# Editing a minibinder against a Katanobacteria phosphoribosyltransferase domain

The surface covered by this binder has two neighbouring parts: a helical face, where nonpolar side chains lie among charged ones, and the exposed edge of a strand with its adjoining loop. It belongs to a phosphoribosyltransferase domain-containing protein from Katanobacteria. All structures and binding outcomes here are computed predictions, with no affinity measurements behind them.

Target sequence: MGYSSHGCNSKTYLDQLYSVCWYRDAVVSLVGALKYNRPVRKVLEVFEMFIEGSVISEIGYDWEQVVYIPIPLHVRKHRERGFNQSELLATILSKHLGGTVCTDMVVRKINTKSQASLPKGLRKDNMKGAFEWTEKYIPQKTSHIVLVDDVYTSGSTLNECARIIKEAGVKTVSAFTFARG

Starting binder, 73 residues: MKSYFEELGERIAKALREIFKELGENVELKSVYIYAEIDGKIEGVIKFTFYYNPGDDEMKVKEIYDIIRKEKQ

Modelled complex:
């Protein structure tokens, strides 16, 4: 069941994880630059150069059939930045590898009441219910979905999105992150 | 004559310096690694190394790369 790292061995819904660099040193600052809405174009050019220098295009044989789903940014953060960095990254992947970007298949739910009623420690563990399938696009069960985000750390967000998509009937869900921690 | 990866490394170094200068950040740019990870296996690691010559007005880029493909070049 899904892509597994040795440190994360319970209920994993991701089938594969792709990344092109380690989240350290200058890469931390590079990824962080997107949070300040400047200089977005130059940062995206560097992302493209990293993807160009990697061998990822040589390994993923069916990229042309992939549907990229950028991890939805929280509505509050989207307003502050004016863009979703995962959406921009997915566009770069589609340009380089082929495939289609879909931005309206999964959305973040707004559920502040149930979070407020939980003890503080339980709030960090409760990614369940943070996302929902919009049913606006029904992919084939044989579709290969690639979730896209900028950094992989614990994988909680990616795993919850993957769960929702698999419960909607999709067999294969992988992820791409630019960097891995 | 520069190789493909030497040209790539120079483009990356230039872009990173421009980004960090525009942000006003003092990020030490020593090296960058590019790879692909699939199924927990790392493929095609490339390392670019940068240096600064204190006697010059600009940081120079020196590229060192290790390519691990099939499982060594």
């Amino acid at each position: 069941m899904g892509y597994s790292s040795h440190g994360c061995n319970s209920k994993t819904y991701l089938d594969q994880l792709y990344s092109v660099c380690w989240y350290r040193d200058a890469v931390v600052s590079l990824v962080g630059a997107l949070k300040y809405n400047r200089p977005v174009r130059k940062v995206l050019e560097v992302f493209e150069m990293f993807i160009e220098g990697s061998v990822i295009s040589e390994i993923g044989y069916d990229w042309e059939q992939v549907v990229y789903i950028p991890i939805p940014l929280h509505v509050r953060k989207h307003r502050e930045r004016g863009f979703n960095q995962s959406e921009l990254l997915a566009t770069i992947l589609s340009k380089h590898l082929g495939g289609t970007v879909c931005t309206d298949m999964v959305v973040r739910k707004i559920n502040t009441k149930s979070q407020a009623s939980l003890p503080k420690g339980l709030r960090k563990d409760n990614m369940k219910g943070a996302f929902e399938w919009t049913e606006k696009y029904i992919p084939q069960k044989t579709s290969h979905i690639v979730l896209v985000d900028d950094v992989y750390t614990s994988g909680s967000t990616l795993n919850e999105c993957a769960r929702i998509i698999k419960e909607a009937g999709v067999k294969t869900v992988s992820a791409f992150t630019f960097a891995r921690g | 004559m520069k190789s493909y990866f030497e040209e790539l490394g120079e483009r990356i170094a230039k872009a990173l310096r421009e980004i960090f200068k525009e942000l006003g950040e003092n990020v030490e740019l020593k090296s960058v690694y590019i790879y692909a990870e699939i199924d927990g296996k790392i493929e095609g690691v490339i390392k670019f190394t940068f240096y600064y010559n204190p006697g010059d007005d600009e940081m120079k880029v020196k590229e060192i790369y290790d390519i691990i493909r099939k499982e060594k070049q």

The binder's first helix lies across target L30, V43, V46, M49 and F50, with target K42 and E52 alongside. Its first strand runs beside target S19 and V20, pairing through backbone hydrogen bonds. Each design is made from, and compared with, the best one so far, called the baseline.

## Y35S

Binder Y35, in the first strand, rests against target V20, C21 and W22. Its backbone pairs with V20, and its side chain hydrogen-bonds to the backbone of C21. Where Y35S is made, the binder's predicted affinity slips.

Serine only grazes target S19 and V20, the hydrogen bonds disappear, and the binder settles differently. So small a side chain probably covers too little of this patch to hold the strand in place. The edit is dropped.

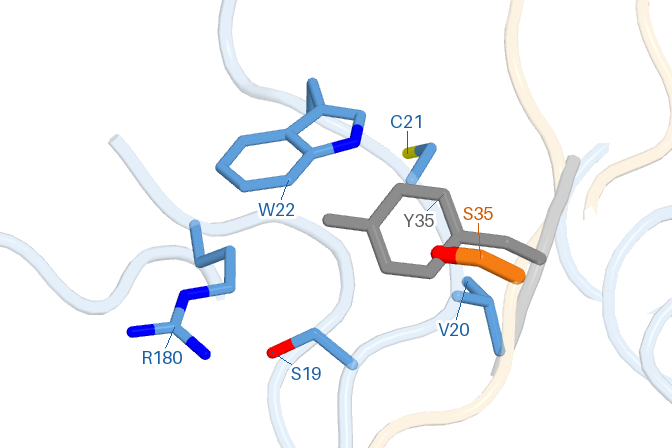
Y35S beside target S19, V20, C21, W22 and R180, with the old side chain gray, the new one orange and target residues blue, as in all close-ups. The close-ups each come from a single predicted structure, whose polar contacts are dashed; the discussion ignores those that don't recur across predictions.

## I19E

Binder I19, in the first helix, sits against target P39, K42 and V43. With I19E, the binder is predicted to grip the target far worse.

No reliable bound arrangement emerges, so there are no new contacts to read. Although target K42 could offer a countercharge, the site is largely nonpolar, and removing water from a carboxylate there is probably costly. The baseline keeps I19.

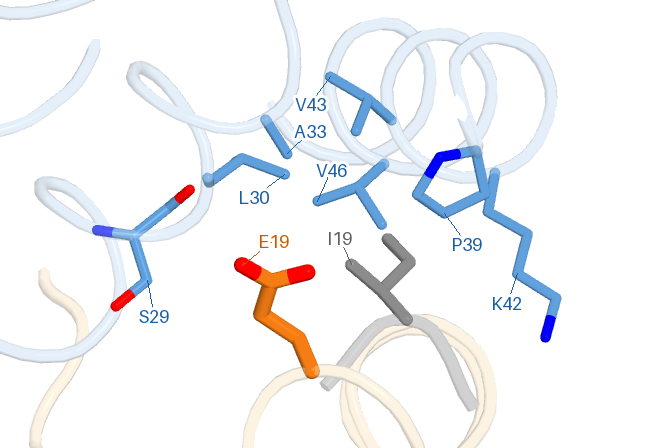
I19E with target S29, L30, A33, P39, K42, V43 and V46.

## G40A

Binder G40, in the loop after the first strand, only brushes target Y3. The prediction marks G40A as affinity-reducing.

Alanine finds no lasting contact, and the binder moves. Its I19, E22 and L23 all leave target P39, while new contacts form with target S29 and L30. Glycine can adopt backbone angles that strain other residues, so a changed turn may be repositioning the whole binder. Glycine stays.

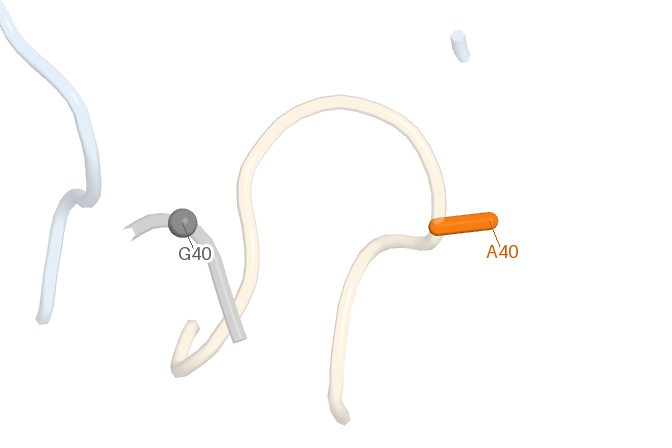
G40A, with the old binder overlaid on the new pose and no target residue near enough to draw.

## I19P + L23F

Both positions are in the binder's first helix, where I19 meets target P39, K42 and V43, and L23 meets target A33 and P39. Under I19P + L23F, predicted affinity goes down sharply.

The complex cannot be modelled with confidence. Proline lacks the amide hydrogen that a helix needs and is the likelier culprit, but phenylalanine could also crowd the interface. This design cannot separate the two, and neither is kept.

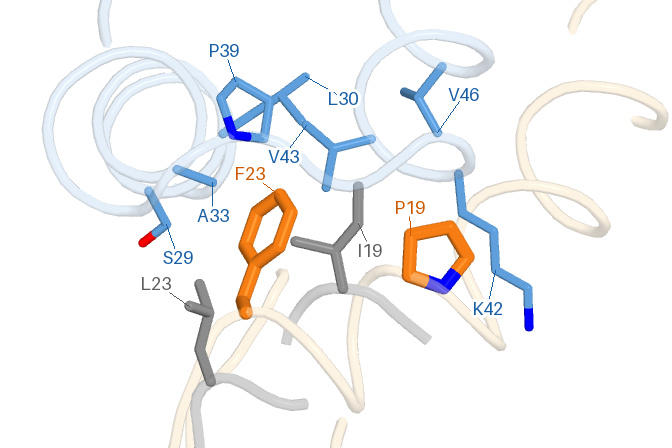
I19P + L23F with target S29, L30, A33, P39, K42, V43 and V46.

## E18Y + G44R

Binder E18, in the first helix, lightly touches target K42, and binder G44, in the second strand, lightly touches target V55. Modelled engagement of the target by the E18Y + G44R variant intensifies.

Binder Y18 now lies against target K42, and R44 against target V55. Binder L23 also gains target S29, although I19, E22 and L23 lose target P39. Both new side chains offer hydrocarbon surface, which even a lysine's stem can use, and arginine may stabilize a strand better than glycine. The gain cannot be assigned to either edit alone. Both enter the baseline.

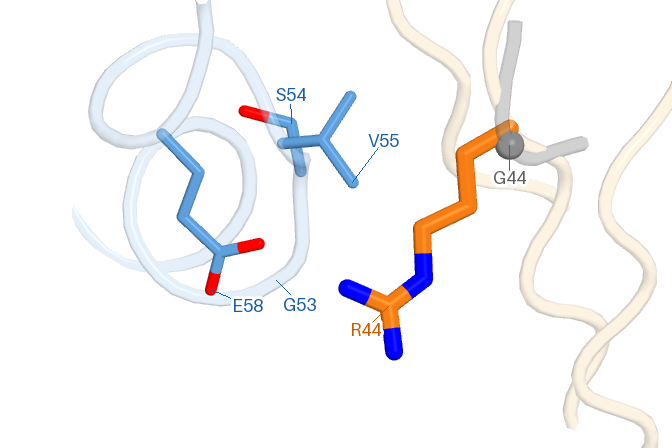
G44R with target G53, S54, V55 and E58.

## K72V

Binder K72, next to the end of the chain, has no persistent contact with the target. Where K72V is made, predicted affinity falls steeply.

Valine reaches target Q16, and the binder is displaced. Binder E25 gains target S29, but I34 loses target S54, and Y35 loses both its side-chain contact and its backbone pairing with target V20. The new contact seems to come at the expense of the strand interface, though why this distant edit has such an effect is unclear. It is discarded.

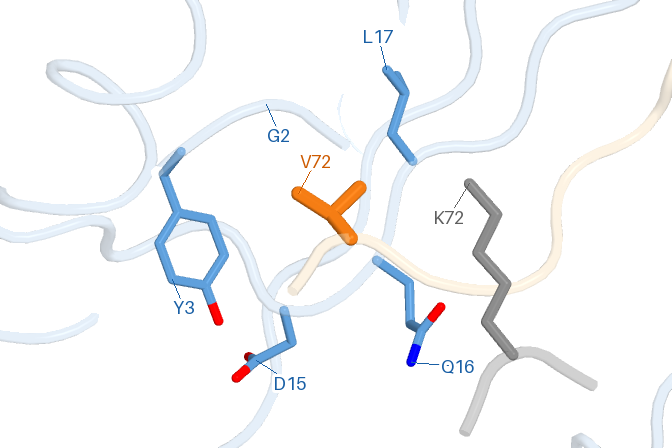
K72V with target G2, Y3, D15, Q16 and L17, the old binder overlaid on the new pose.

## I19M + E22Y

In this baseline's first helix, I19 contacts target L30, K42 and V43, and E22 forms a salt bridge with target R38. With I19M + E22Y, the binder is expected to hold the target much less well.

Methionine keeps target L30 and V43 but loses K42. Tyrosine exchanges the salt bridge for contact with target V40, and binder L16 comes away from target L30. Flexible methionine may fit less snugly than branched isoleucine, or the lost charge pair may matter. Neither edit goes forward.

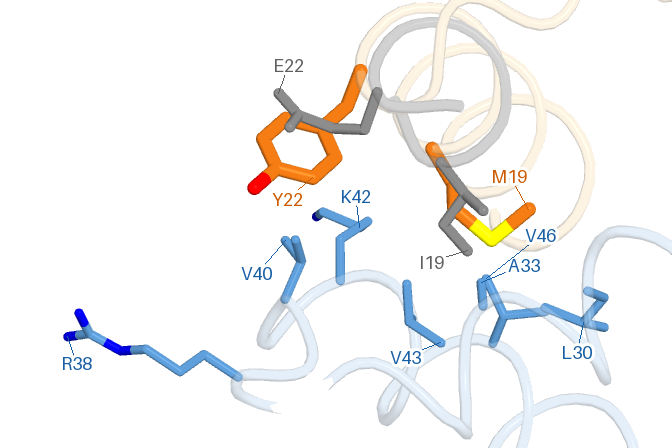
I19M + E22Y with target L30, A33, R38, V40, K42, V43 and V46.

## Y35I

Binder Y35 still covers target V20, C21 and W22, with hydrogen bonds to the backbones of V20 and C21. The computed verdict on Y35I is affinity-enhancing.

Isoleucine retains all those neighbours and the backbone pairing with target V20, giving up the side-chain hydrogen bond. Binder E37 gains a hydrogen bond to target W22, while L23 loses target S29. Read alongside Y35S, this suggests that the position needs nonpolar bulk more than a ring or hydroxyl. Isoleucine's branched shape also suits a strand. Y35I joins the baseline.

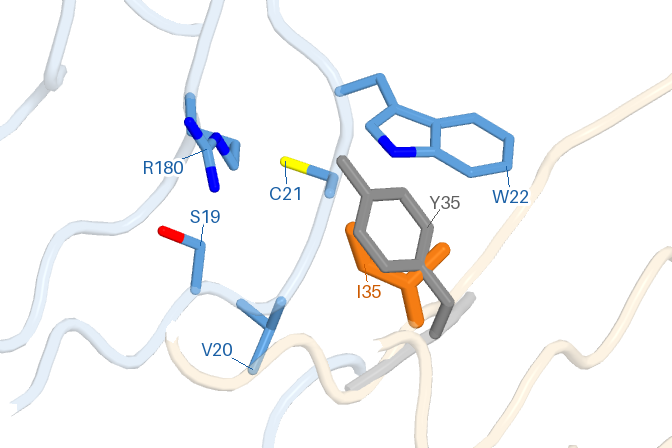
Y35I with target S19, V20, C21, W22 and R180.

## A15D

Binder A15, in the first helix, rests against target K42. Under A15D, predicted affinity holds about steady.

Aspartate forms a salt bridge with target K42 and reaches V46 and M49, but it also approaches the negative charge of target E45. Binder R11 loses its salt bridge to target E52, and L16 loses target V46. Gains and losses plausibly cancel, and the baseline retains alanine.

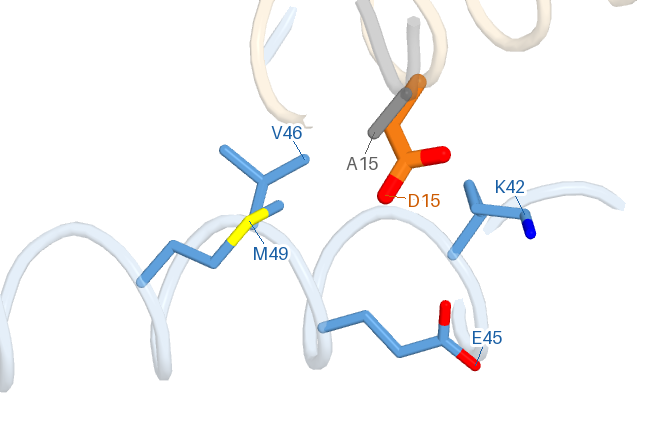
A15D with target K42, E45, V46 and M49.

## Y33M

Binder Y33, in the first strand, leans on target W22. Predicted engagement by the Y33M variant persists essentially unchanged.

Methionine touches the same tryptophan, so this contact apparently does not need an aromatic partner. With nothing gained, Y33 stays.

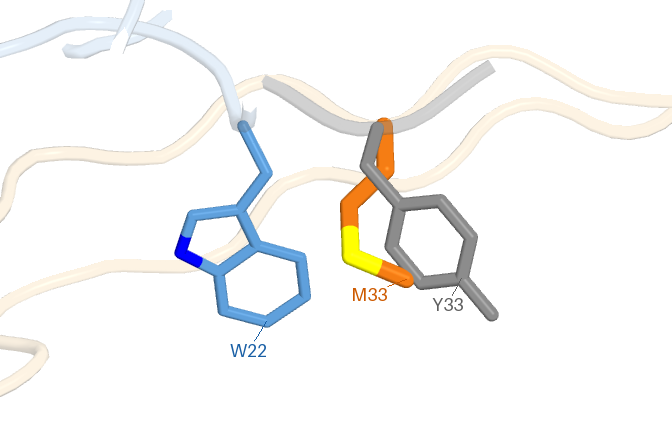
Y33M with target W22.

## A36F

Binder A36, in the first strand, makes only glancing contact with target S19, S54, I56 and I59. Where A36F is made, the binder's predicted affinity climbs.

The ring settles against target Y18, S54, I56 and I59, probably filling a largely hydrophobic space that alanine leaves open. Binder I35 adds backbone pairing with target C21, and I19 regains target P39. These gains appear to outweigh the loss of binder E22's salt bridge to target R38, Y33's contact with target W22, and I35's side-chain contact with target V20. A36F is carried forward.

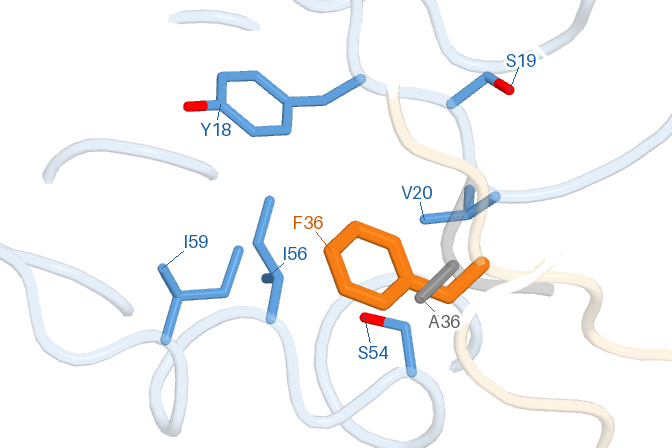
A36F with target Y18, S19, V20, S54, I56 and I59.

## S31K

Binder S31, in the first strand, makes no sustained target contact. With S31K, the modelled grip is about the same.

Lysine finds no partner either, and probably just extends into solvent. The baseline is unchanged.

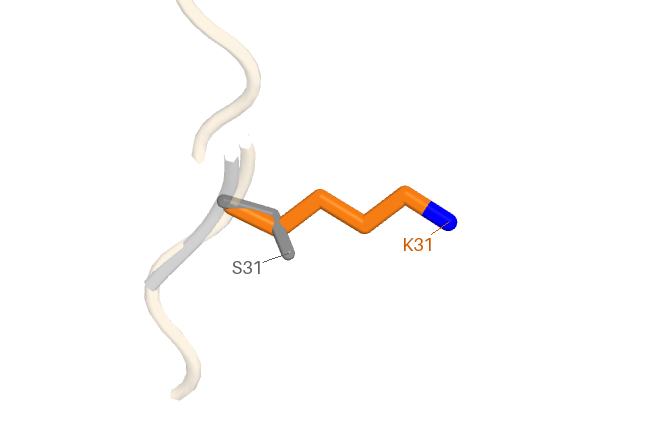
S31K, with no target residue close enough to show.

## Y18E + D39N

Binder Y18, in the first helix, contacts target P39 and K42. Binder D39, in a loop, touches target Q16 and hydrogen-bonds to the backbone of target L17 through both its backbone and its side chain. Together, Y18E + D39N are predicted to be roughly affinity-neutral.

The restored glutamate forms a salt bridge with target K42, replacing the ring's contacts. Asparagine preserves aspartate's interactions and adds a hydrogen bond to target Q16. Both may be fair exchanges, or one may offset the other. Neither is adopted.

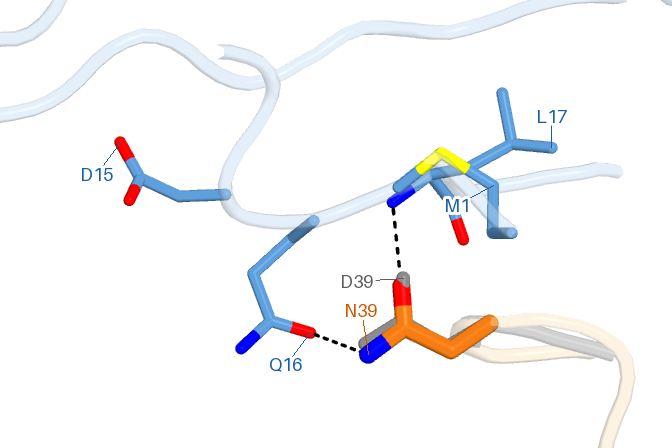
D39N with target M1, D15, Q16 and L17.

## V45E

Binder V45, in the second strand, has no stable contact with the target. Under V45E, computed affinity goes down.

Glutamate hydrogen-bonds to target W22, and binder F20, V27 and Y33 pick up contacts. However, binder L16 loses target V46, and I19 loses target L30 and P39. Replacing a strand-favoring valine may disturb the fold enough to loosen the helix's nonpolar contacts. V45 remains.

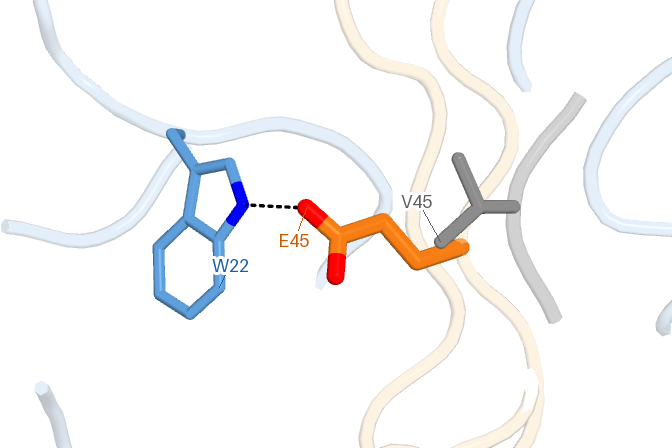
V45E with target W22.

## A15K + K30Y

Binder A15 sits against target K42 from the first helix, while binder K30, in a loop, has no regular partner on the target. Predicted engagement by the A15K + K30Y variant wanes markedly.

The new lysine reaches target V46 and M49 and forms a salt bridge with E45, but lies near positively charged K42. Tyrosine contacts target A26. Binder E22 and Y33 gain contacts, while Y4 loses target E52 and L16 loses target V46. As with A15D, the charge at position 15 meets both an attractive and a repulsive neighbour. Since aspartate is tolerated, the larger lysine or the accompanying K30Y may account for the loss. Both edits are dropped.

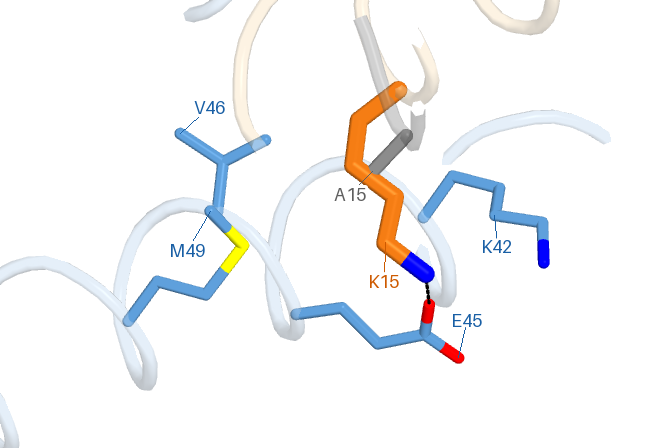
A15K with target K42, E45, V46 and M49.

## The resulting binder

The best design overall carries E18Y + Y35I + A36F + G44R. It is predicted to bind far better than the start, and its interface is modelled with confidence.

Final sequence: MKSYFEELGERIAKALRYIFKELGENVELKSVYIIFEIDGKIERVIKFTFYYNPGDDEMKVKEIYDIIRKEKQ

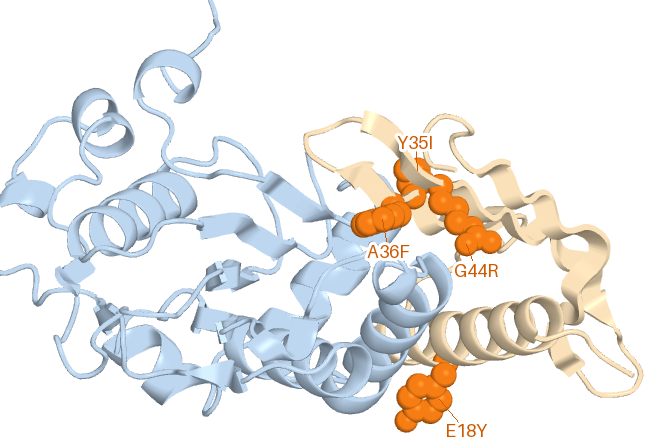
The whole final complex, with the target pale blue, the binder pale orange and side chains that differ from the start as orange spheres.

## What this target wants from a binder

On the helical face, the predictions favor nonpolar side chains. Binder L8, I12, L16 and I19 cover target L30, V43, V46, M49 and F50, with binder V32 and I34 also meeting F50. Isoleucine is the safest choice at binder position 19: every design replacing it fares far worse, although only glutamate is tried alone.

Along the strand edge, they favor intact backbone pairing with target L17, S19, V20 and C21. Binder position 35 suits a branched hydrophobic residue beside target W22, and position 36 a large aromatic one against target Y18, I56 and I59. Binder E37 supplies a negative charge for target R180. Binder Y18 and R44 help as a pair, though Y18 can revert without predicted loss when D39N accompanies it. Binder positions 31 and 33 tolerate the substitutions tried.

The predictions argue against charge at binder position 19, proline within the helix, and a tiny polar residue at 35. A charge at binder position 15, between target K42 and E45, shows no benefit. They also favor keeping binder G40, V45 and K72, which barely meet the target, if at all, yet whose replacements cost contacts elsewhere on the interface.